Researcher: The target is a bacterial glyoxalase/bleomycin resistance protein/dioxygenase.

Target sequence: MKRFHVHMSVENLQENIRFYSALFGVEPTVTKNDYAKWMLDDPYINFAISATGAKPGLDHVGIQVDSDEALNEMNDRLVRADVPASEQKNAQCCYASSNKYWTVDPQGIAWEAFHSLKTIPIFGKDTSIPAKSESCCAG

Starting minibinder: WNSKEIMANLAQLIKTLEPLMKRFEKAIEEDGEPFYKELLEIMRSLYKMLKAAFEKMEKKKKKNN

The two are predicted to dock like this:
């Protein structure tokens, strides 16, 4: 099972929660003082918003999978296509830890292929930055 | 809610999804992997929801006559 992931940075968390809850027809699966996430099953979407002072707008997109095997298969596709990717193991972001690969598409949009491992009590420091050549945290 | 921020973010997401869906359509024609088809259907569903919301908000702005 795969979910398409979107992460938006927003200025007003509560107003955006009200809007996206109405749009999706459900309350967020996760709500924190600076973060909200909708884990939808129809369509299979992982939609997250954060209000941490980052630049408003689209931060990144991604593909969530449910195993390391599925994650490895996606990396194998990237390798076969000669697409550079940066691996992170046990990355801490968005109140979760995960194994992931970062890449940048031809539009310059950051993509996260990831398998979520567990929740953590903090937002985390391994946030993505949607830029080409992001080397520190995006790999 | 703040209509300006929400409309700007919807416009950005819509503009982002359009070329992504086209790239996945092309990849399906070339490769045919079920992986691309699964994701394309999900992106299309999100796109439809975002477009409908954006157009509804635009119509509210045009009711000033």
């Amino acid at each position: 099972m795969k979910r398409f992931h979107v992460h938006m940075s927003v200025e007003n968390l509560q107003e955006n929660i009200r809007f996206y809850s109405a749009l999706f027809g459900v309350e967020p699966t996760v709500t924190k003082n600076d973060y909200a996430k909708w884990m939808l099953d129809d369509p299979y979407i992982n939609f997250a918003i954060s209000a941490t002072g980052a630049k408003p707008g689209l931060d990144h997109v991604g593909i969530q999978v449910d195993s390391d095997e599925a994650l490895n298969e996606m990396n194998d596709r990237l390798v076969r296509a000669d697409v550079p990717a940066s691996e992170q193991k046990n990355a801490q972001c968005c109140y979760a830890s995960s194994n992931k690969y970062w890449t940048v598409d031809p539009q310059g949009i950051a993509w996260e292929a990831f398998h979520s491992l567990k929740t953590i009590p903090i937002f985390g420091k391994d946030t993505s930055i949607p830029a080409k050549s992001e080397s520190c945290c995006a790999g | 809610w703040n209509s300006k921020e929400i409309m700007a973010n919807l416009a950005q997401l819509i503009k982002t999804l359009e070329p992504l869906m086209k790239r996945f359509e092309k990849a399906i024609e070339e490769d045919g992997e079920p992986f691309y088809k699964e994701l394309l259907e999900i992106m299309r569903s999100l796109y439809k929801m975002l477009k409908a919301a954006f157009e509804k908000m635009e119509k509210k702005k045009k009711k000033n006559n």

Modeller: Every structure and binding effect here is computed, not measured.

Researcher: The first candidate carries E5T, N9L and Q12W. Binder E5 hydrogen-bonds to target N16 and the E11 backbone, N9 touches target M8, and Q12 hydrogen-bonds to target L58's backbone. Is binding unchanged?

Modeller: No, predicted binding drops sharply, with no reliable pose. Lost hydrogen bonds may contribute. The starting design remains the parent, the best so far.

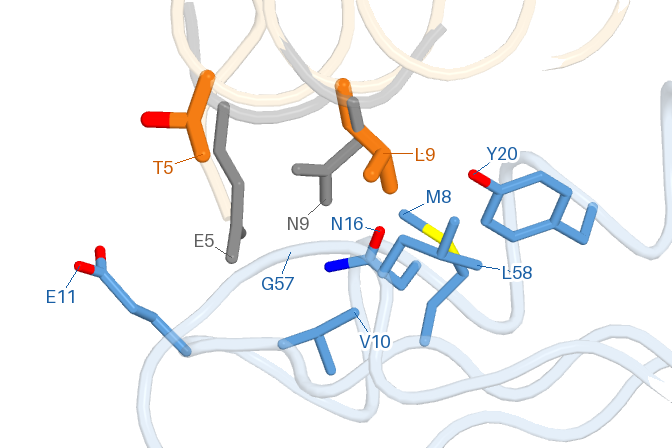
E5T and N9L overlaid on the parent's pose, old side chains gray and new orange, with target residues including M8, E11 and N16 blue. Each close-up shows one of several predicted models, with close polar atoms joined by dashes; a bond that most other predictions lack is treated as absent in the text.

Researcher: N9L, L20Y and L46S replace residues touching target M8, W111, and F4 and I45, respectively. Do they cost any binding?

Modeller: Yes, a great deal is predicted lost, and placement is uncertain. Serine may leave a hydrophobic patch uncovered.

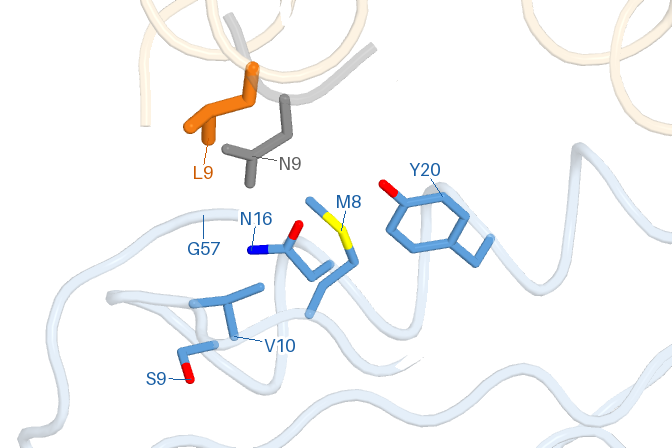
N9L overlaid on the parent's pose, near target M8 and Y20.

Researcher: Binder I6 touches target F19, F35 meets target K2, I63, M74 and R77, and I42 meets target F4 and Y44. Are I6M, F35Q and I42W favourable?

Modeller: Unfavourable, by prediction. M6 adds target E15 and W42 contacts target K2, P43 and Y44, but Q35 has no lasting partner. Losing that ring probably outweighs the additions.

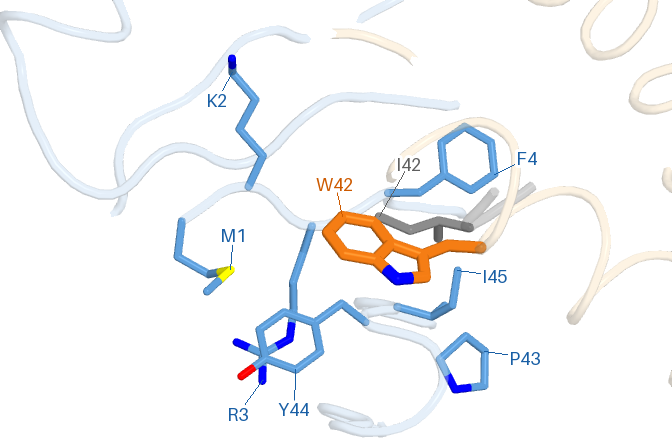
I42W beside target K2, P43 and Y44.

Researcher: Binder W1 contacts target E15, R18 and F19, L20 meets target W111, and L46 meets target F4 and I45. With W1F, L20T and L46F, is less affinity retained?

Modeller: No, predicted affinity rises, making this the parent. F1 only grazes target E15, T20 keeps target W111, and F46 adds target F24 and F47. Filling that aromatic cluster plausibly helps, though no substitution is isolated.

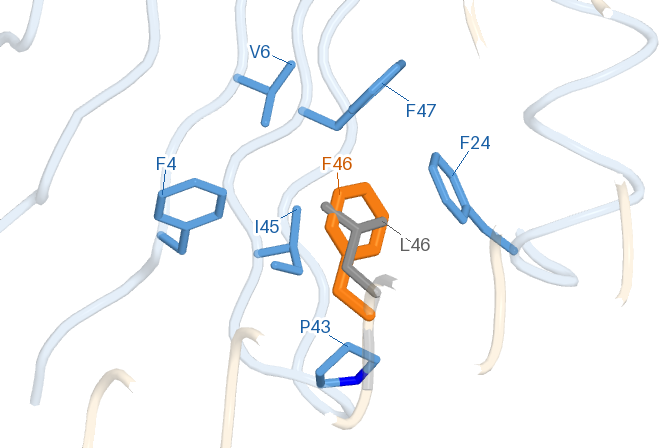
L46F among target F4, F24, I45 and F47.

Researcher: E5R, L10F, I42R and L50Q alter the hydrogen-bonding E5, residues touching target F19 and Y44, and one skimming target L23. Does recognition improve?

Modeller: No, modelled recognition worsens greatly, without a dependable pose. Arginine at 42 may suit the target's Y44 surface less than compact isoleucine does.

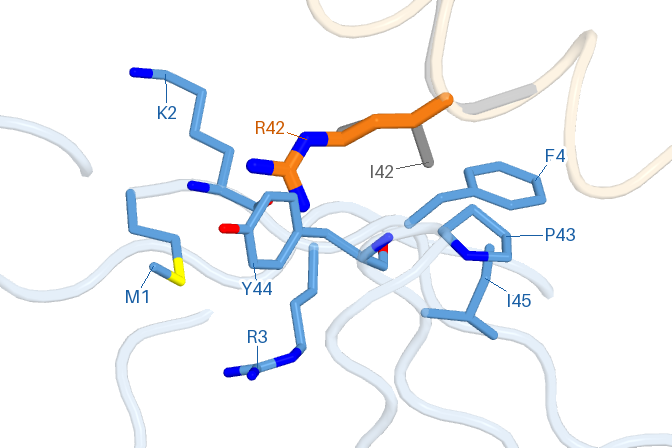
I42R overlaid on the parent's pose, near target K2 and Y44.

Researcher: Binder E5 bonds to target E11 and N16, L17 touches target F4, Y36 brushes target R77, and L39 meets target I63. Do E5F, L17Y, Y36D and L39Y hurt or help?

Modeller: They hurt predicted binding badly, and no clear complex emerges. Phenylalanine cannot make glutamate's hydrogen bonds, and the tyrosines may crowd the interface.

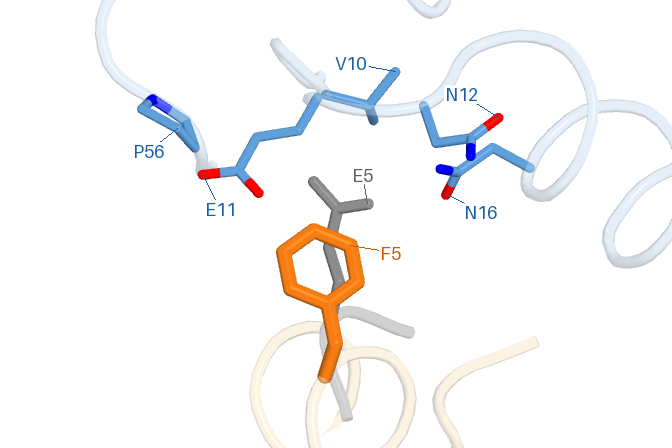
E5F overlaid on the parent's pose, near target V10, E11 and N16.

Researcher: N2H, I6F and M43W change a residue grazing target E15 and those against target F19 and F4. Is binding left unchanged?

Modeller: No, computed binding falls steeply. F6 adds target E15 and N16, and W43 adds target W111, but H2 is unengaged and contacts with target E11, P106 and Q107 are lost. Larger rings may displace the first helix.

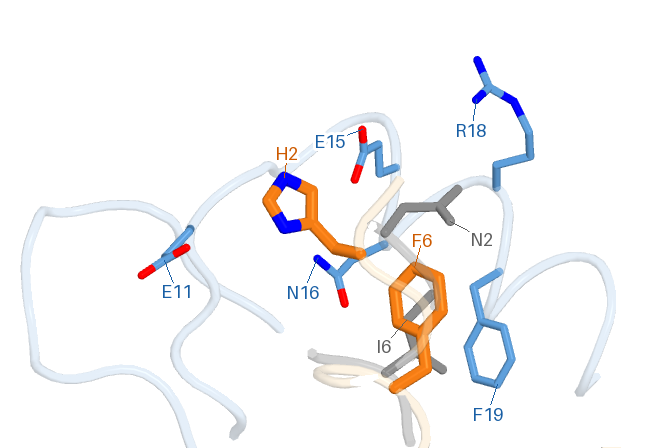
I6F and N2H near target E15, N16 and F19.

Researcher: Binder R23 salt-bridges target D105, L39 touches target I63, F46 occupies the aromatic cluster, and M49 meets target L23 and F24. Is there a cost to R23W, L39A, F46K and M49R?

Modeller: Yes, a large predicted loss, with no trustworthy pose. Placing charges against hydrophobic surface while removing a salt bridge is a likely cause.

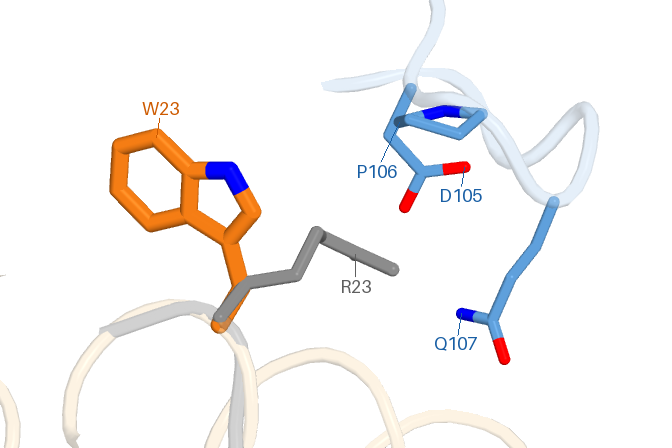
R23W overlaid on the parent's pose, near target D105, P106 and Q107.

Researcher: Binder N9 touches target M8, E33 salt-bridges target R77, and F35 contacts target K2, M74 and R77. Are N9Q, E33M and F35S favourable or unfavourable?

Modeller: Strongly unfavourable in the model, with placement unresolved. Removing both charge and ring probably loosens the hold around target R77.

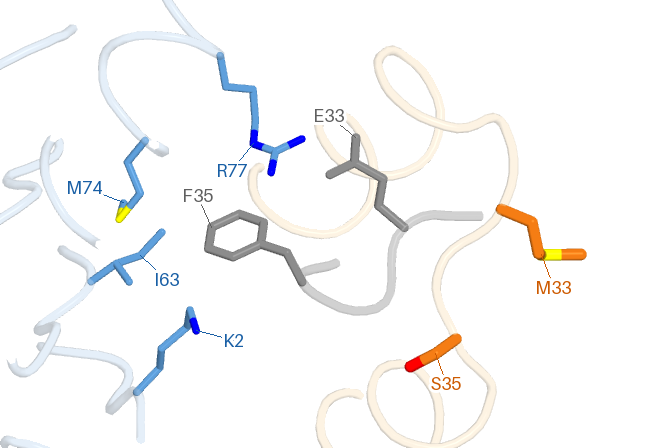
F35S and E33M overlaid on the parent's pose, near target M74 and R77.

Researcher: Binder E5 bonds to target E11 and N16, N9 meets target M8, F24 brushes target W111, and E33 pairs with target R77. Do E5H, N9S, F24D and E33L leave less affinity than the parent's?

Modeller: Yes, far less is predicted. H5 and S9 scarcely reach the target, D24 and L33 make no stable contact, and binder R23 loses its salt bridge. The missing polar links probably matter.

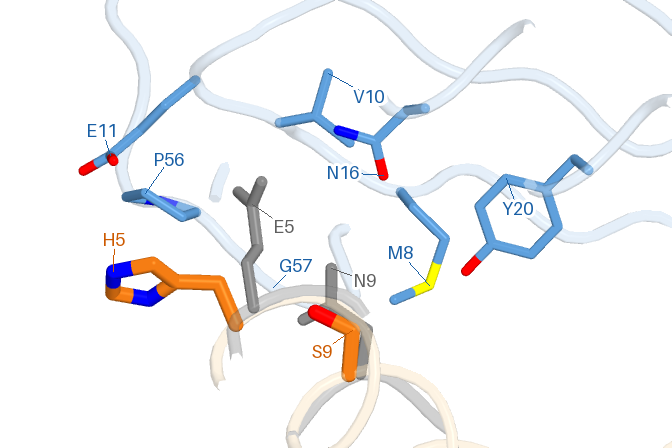
E5H and N9S near target M8, E11 and N16.

Researcher: Binder F24 skims target W111, L39 touches target I63, M43 touches target F4, and K63 has no consistent partner. Do F24Y, L39M, M43V and K63A improve recognition?

Modeller: Yes, predicted recognition improves, and all four carry forward. M39 spans target K2, F4 and I63, V43 keeps target F4, Y24 makes only glancing contact, and A63 stays unengaged. Binder E33 gains a salt bridge to target R80. Flexible methionine may fit better, but the credit cannot be separated.

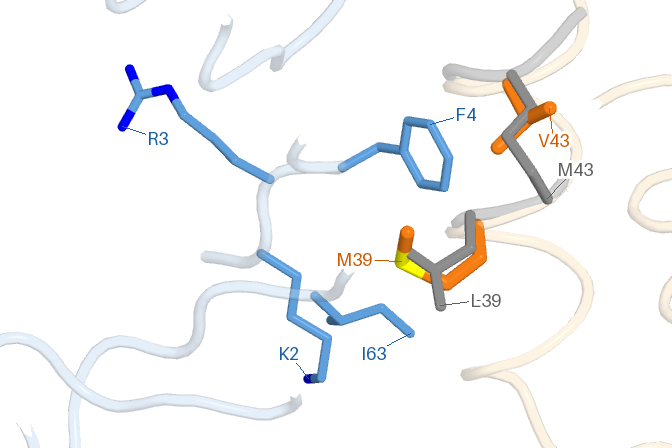
L39M and M43V beside target K2, F4 and I63.

Researcher: E5Q, V43A and F46Y alter the hydrogen-bonding E5, the valine on target F4, and the ring against target F24, I45 and F47. Do they help or hurt?

Modeller: They hurt predicted binding severely, leaving no credible pose. Tyrosine may bury an unpaired hydroxyl, and alanine may leave a gap.

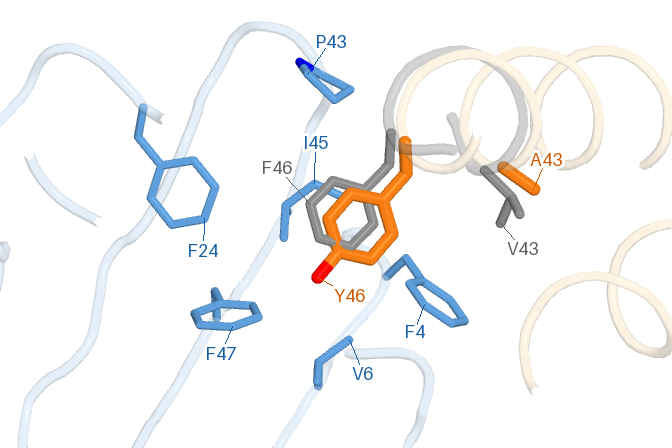
F46Y and V43A overlaid on the parent's pose, near target F4, F24 and F47.

Researcher: Binder L13 touches target V6 and M8, R23 bonds to target D105 and Q107, and E33 pairs with target R77 and R80. Does binding stay the same with L13M, R23P and E33K?

Modeller: No, predicted binding goes far down. M13 adds target Y20 and F47, but P23 and K33 disengage. Proline may distort the helix, and the arginines probably repel lysine.

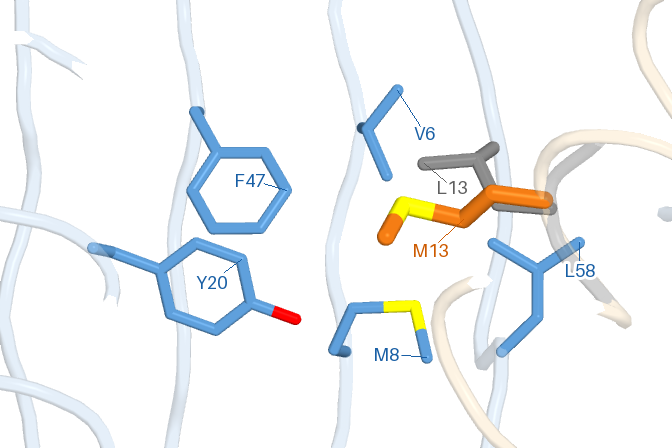
L13M among target V6, M8, Y20 and F47.

Researcher: N9F, Q12F and A53M replace residues against target M8, L58 and L23. Do they cost anything?

Modeller: Yes, much of the predicted binding, and the pose is doubtful. All three add bulk that may not fit, and F12 lacks glutamine's hydrogen-bonding group.

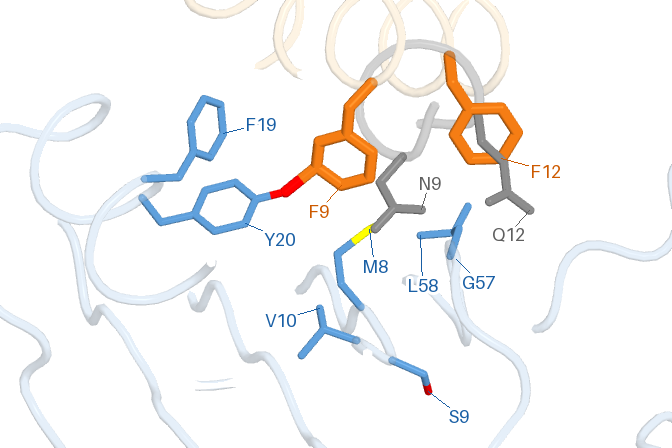
N9F and Q12F near target M8 and L58.

Researcher: Binder R23 engages target D105, P106 and Q107, I42 touches target Y44, and M49 meets target L23 and F24. Are R23W, I42W and M49Y favourable or not?

Modeller: Highly unfavourable, by prediction, with no settled placement. Crowding and the loss of R23's salt bridge are plausible causes.

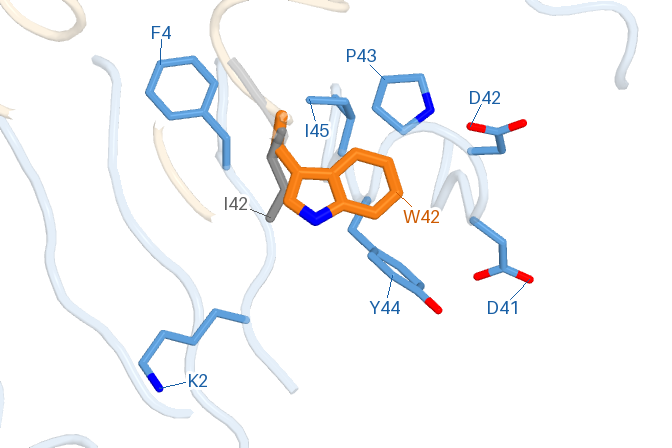
I42W overlaid on the parent's pose, near target P43 and Y44.

Researcher: Binder I6, L17 and S45 touch target F19, F4 and P43, and E33 pairs with target R77 and R80. Does a candidate with I6K, L17I, E33D and S45L retain less affinity?

Modeller: Yes, much less is expected. No reliable pose shows why, though lysine may suit target F19 poorly.

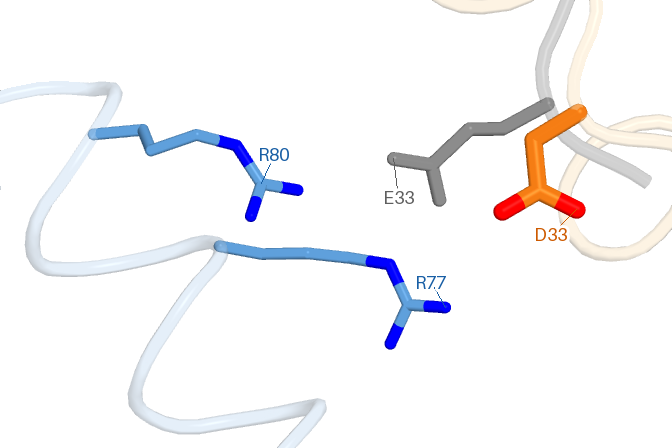
E33D overlaid on the parent's pose, near target R77 and R80.

Researcher: Binder Q12 bonds to target L58's backbone, P19 touches target Q107, and E33 bridges those same arginines. Do Q12E, P19N and E33D confer better recognition?

Modeller: Yes, modelled recognition improves, and this becomes the parent. All three keep those contacts, and binder D31 gains a salt bridge to target R80, which may explain the improvement. E33D is thus tolerated here, suggesting the previous candidate's loss involves its other substitutions.

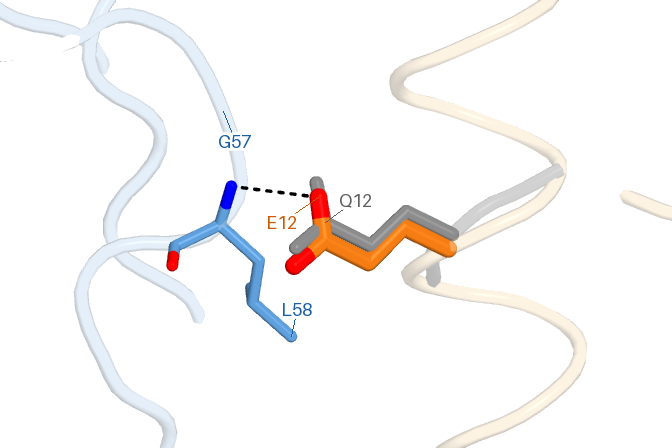
Q12E beside target G57 and L58.

Researcher: Which design is best overall?

Modeller: This last one, predicted to bind far better than the start. It carries W1F, Q12E, P19N, L20T, F24Y, E33D, L39M, M43V, L46F and K63A.

Final sequence: FNSKEIMANLAELIKTLENTMKRYEKAIEEDGDPFYKEMLEIVRSFYKMLKAAFEKMEKKKKANN

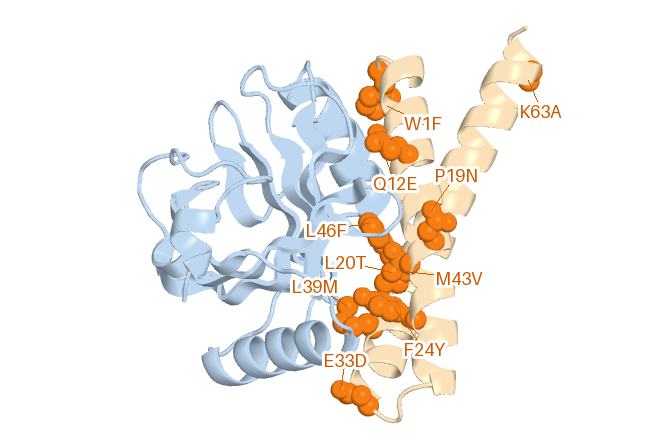
The final complex, target pale blue and binder pale orange, with side chains changed from the start as orange spheres.

Researcher: What does this target want from a binder?

Modeller: The predictions favour a closely fitted hydrophobic face: binder F46 in the target's F24, I45 and F47 cluster, F35 against target M74 and R77, and nonaromatic L17, M39 and V43 around target F4. Binder I6 and L10 cover target F19, and L13 meets target V6 and M8.

Around that face, they favour acids at binder 31 and 33 facing the target's R77 and R80 patch, arginine at 23 for target D105, a hydrogen-bonding side chain at 12 for target L58, and keeping polar E5 and N9.

Because the substitutions come in groups, individual lessons are inferences. Still, the predictions argue against charged or polar groups at binder 35 and 46, removing the charge at 23 or 33, and adding bulky rings at 6, 12, 42 or 43, even where they make new contacts.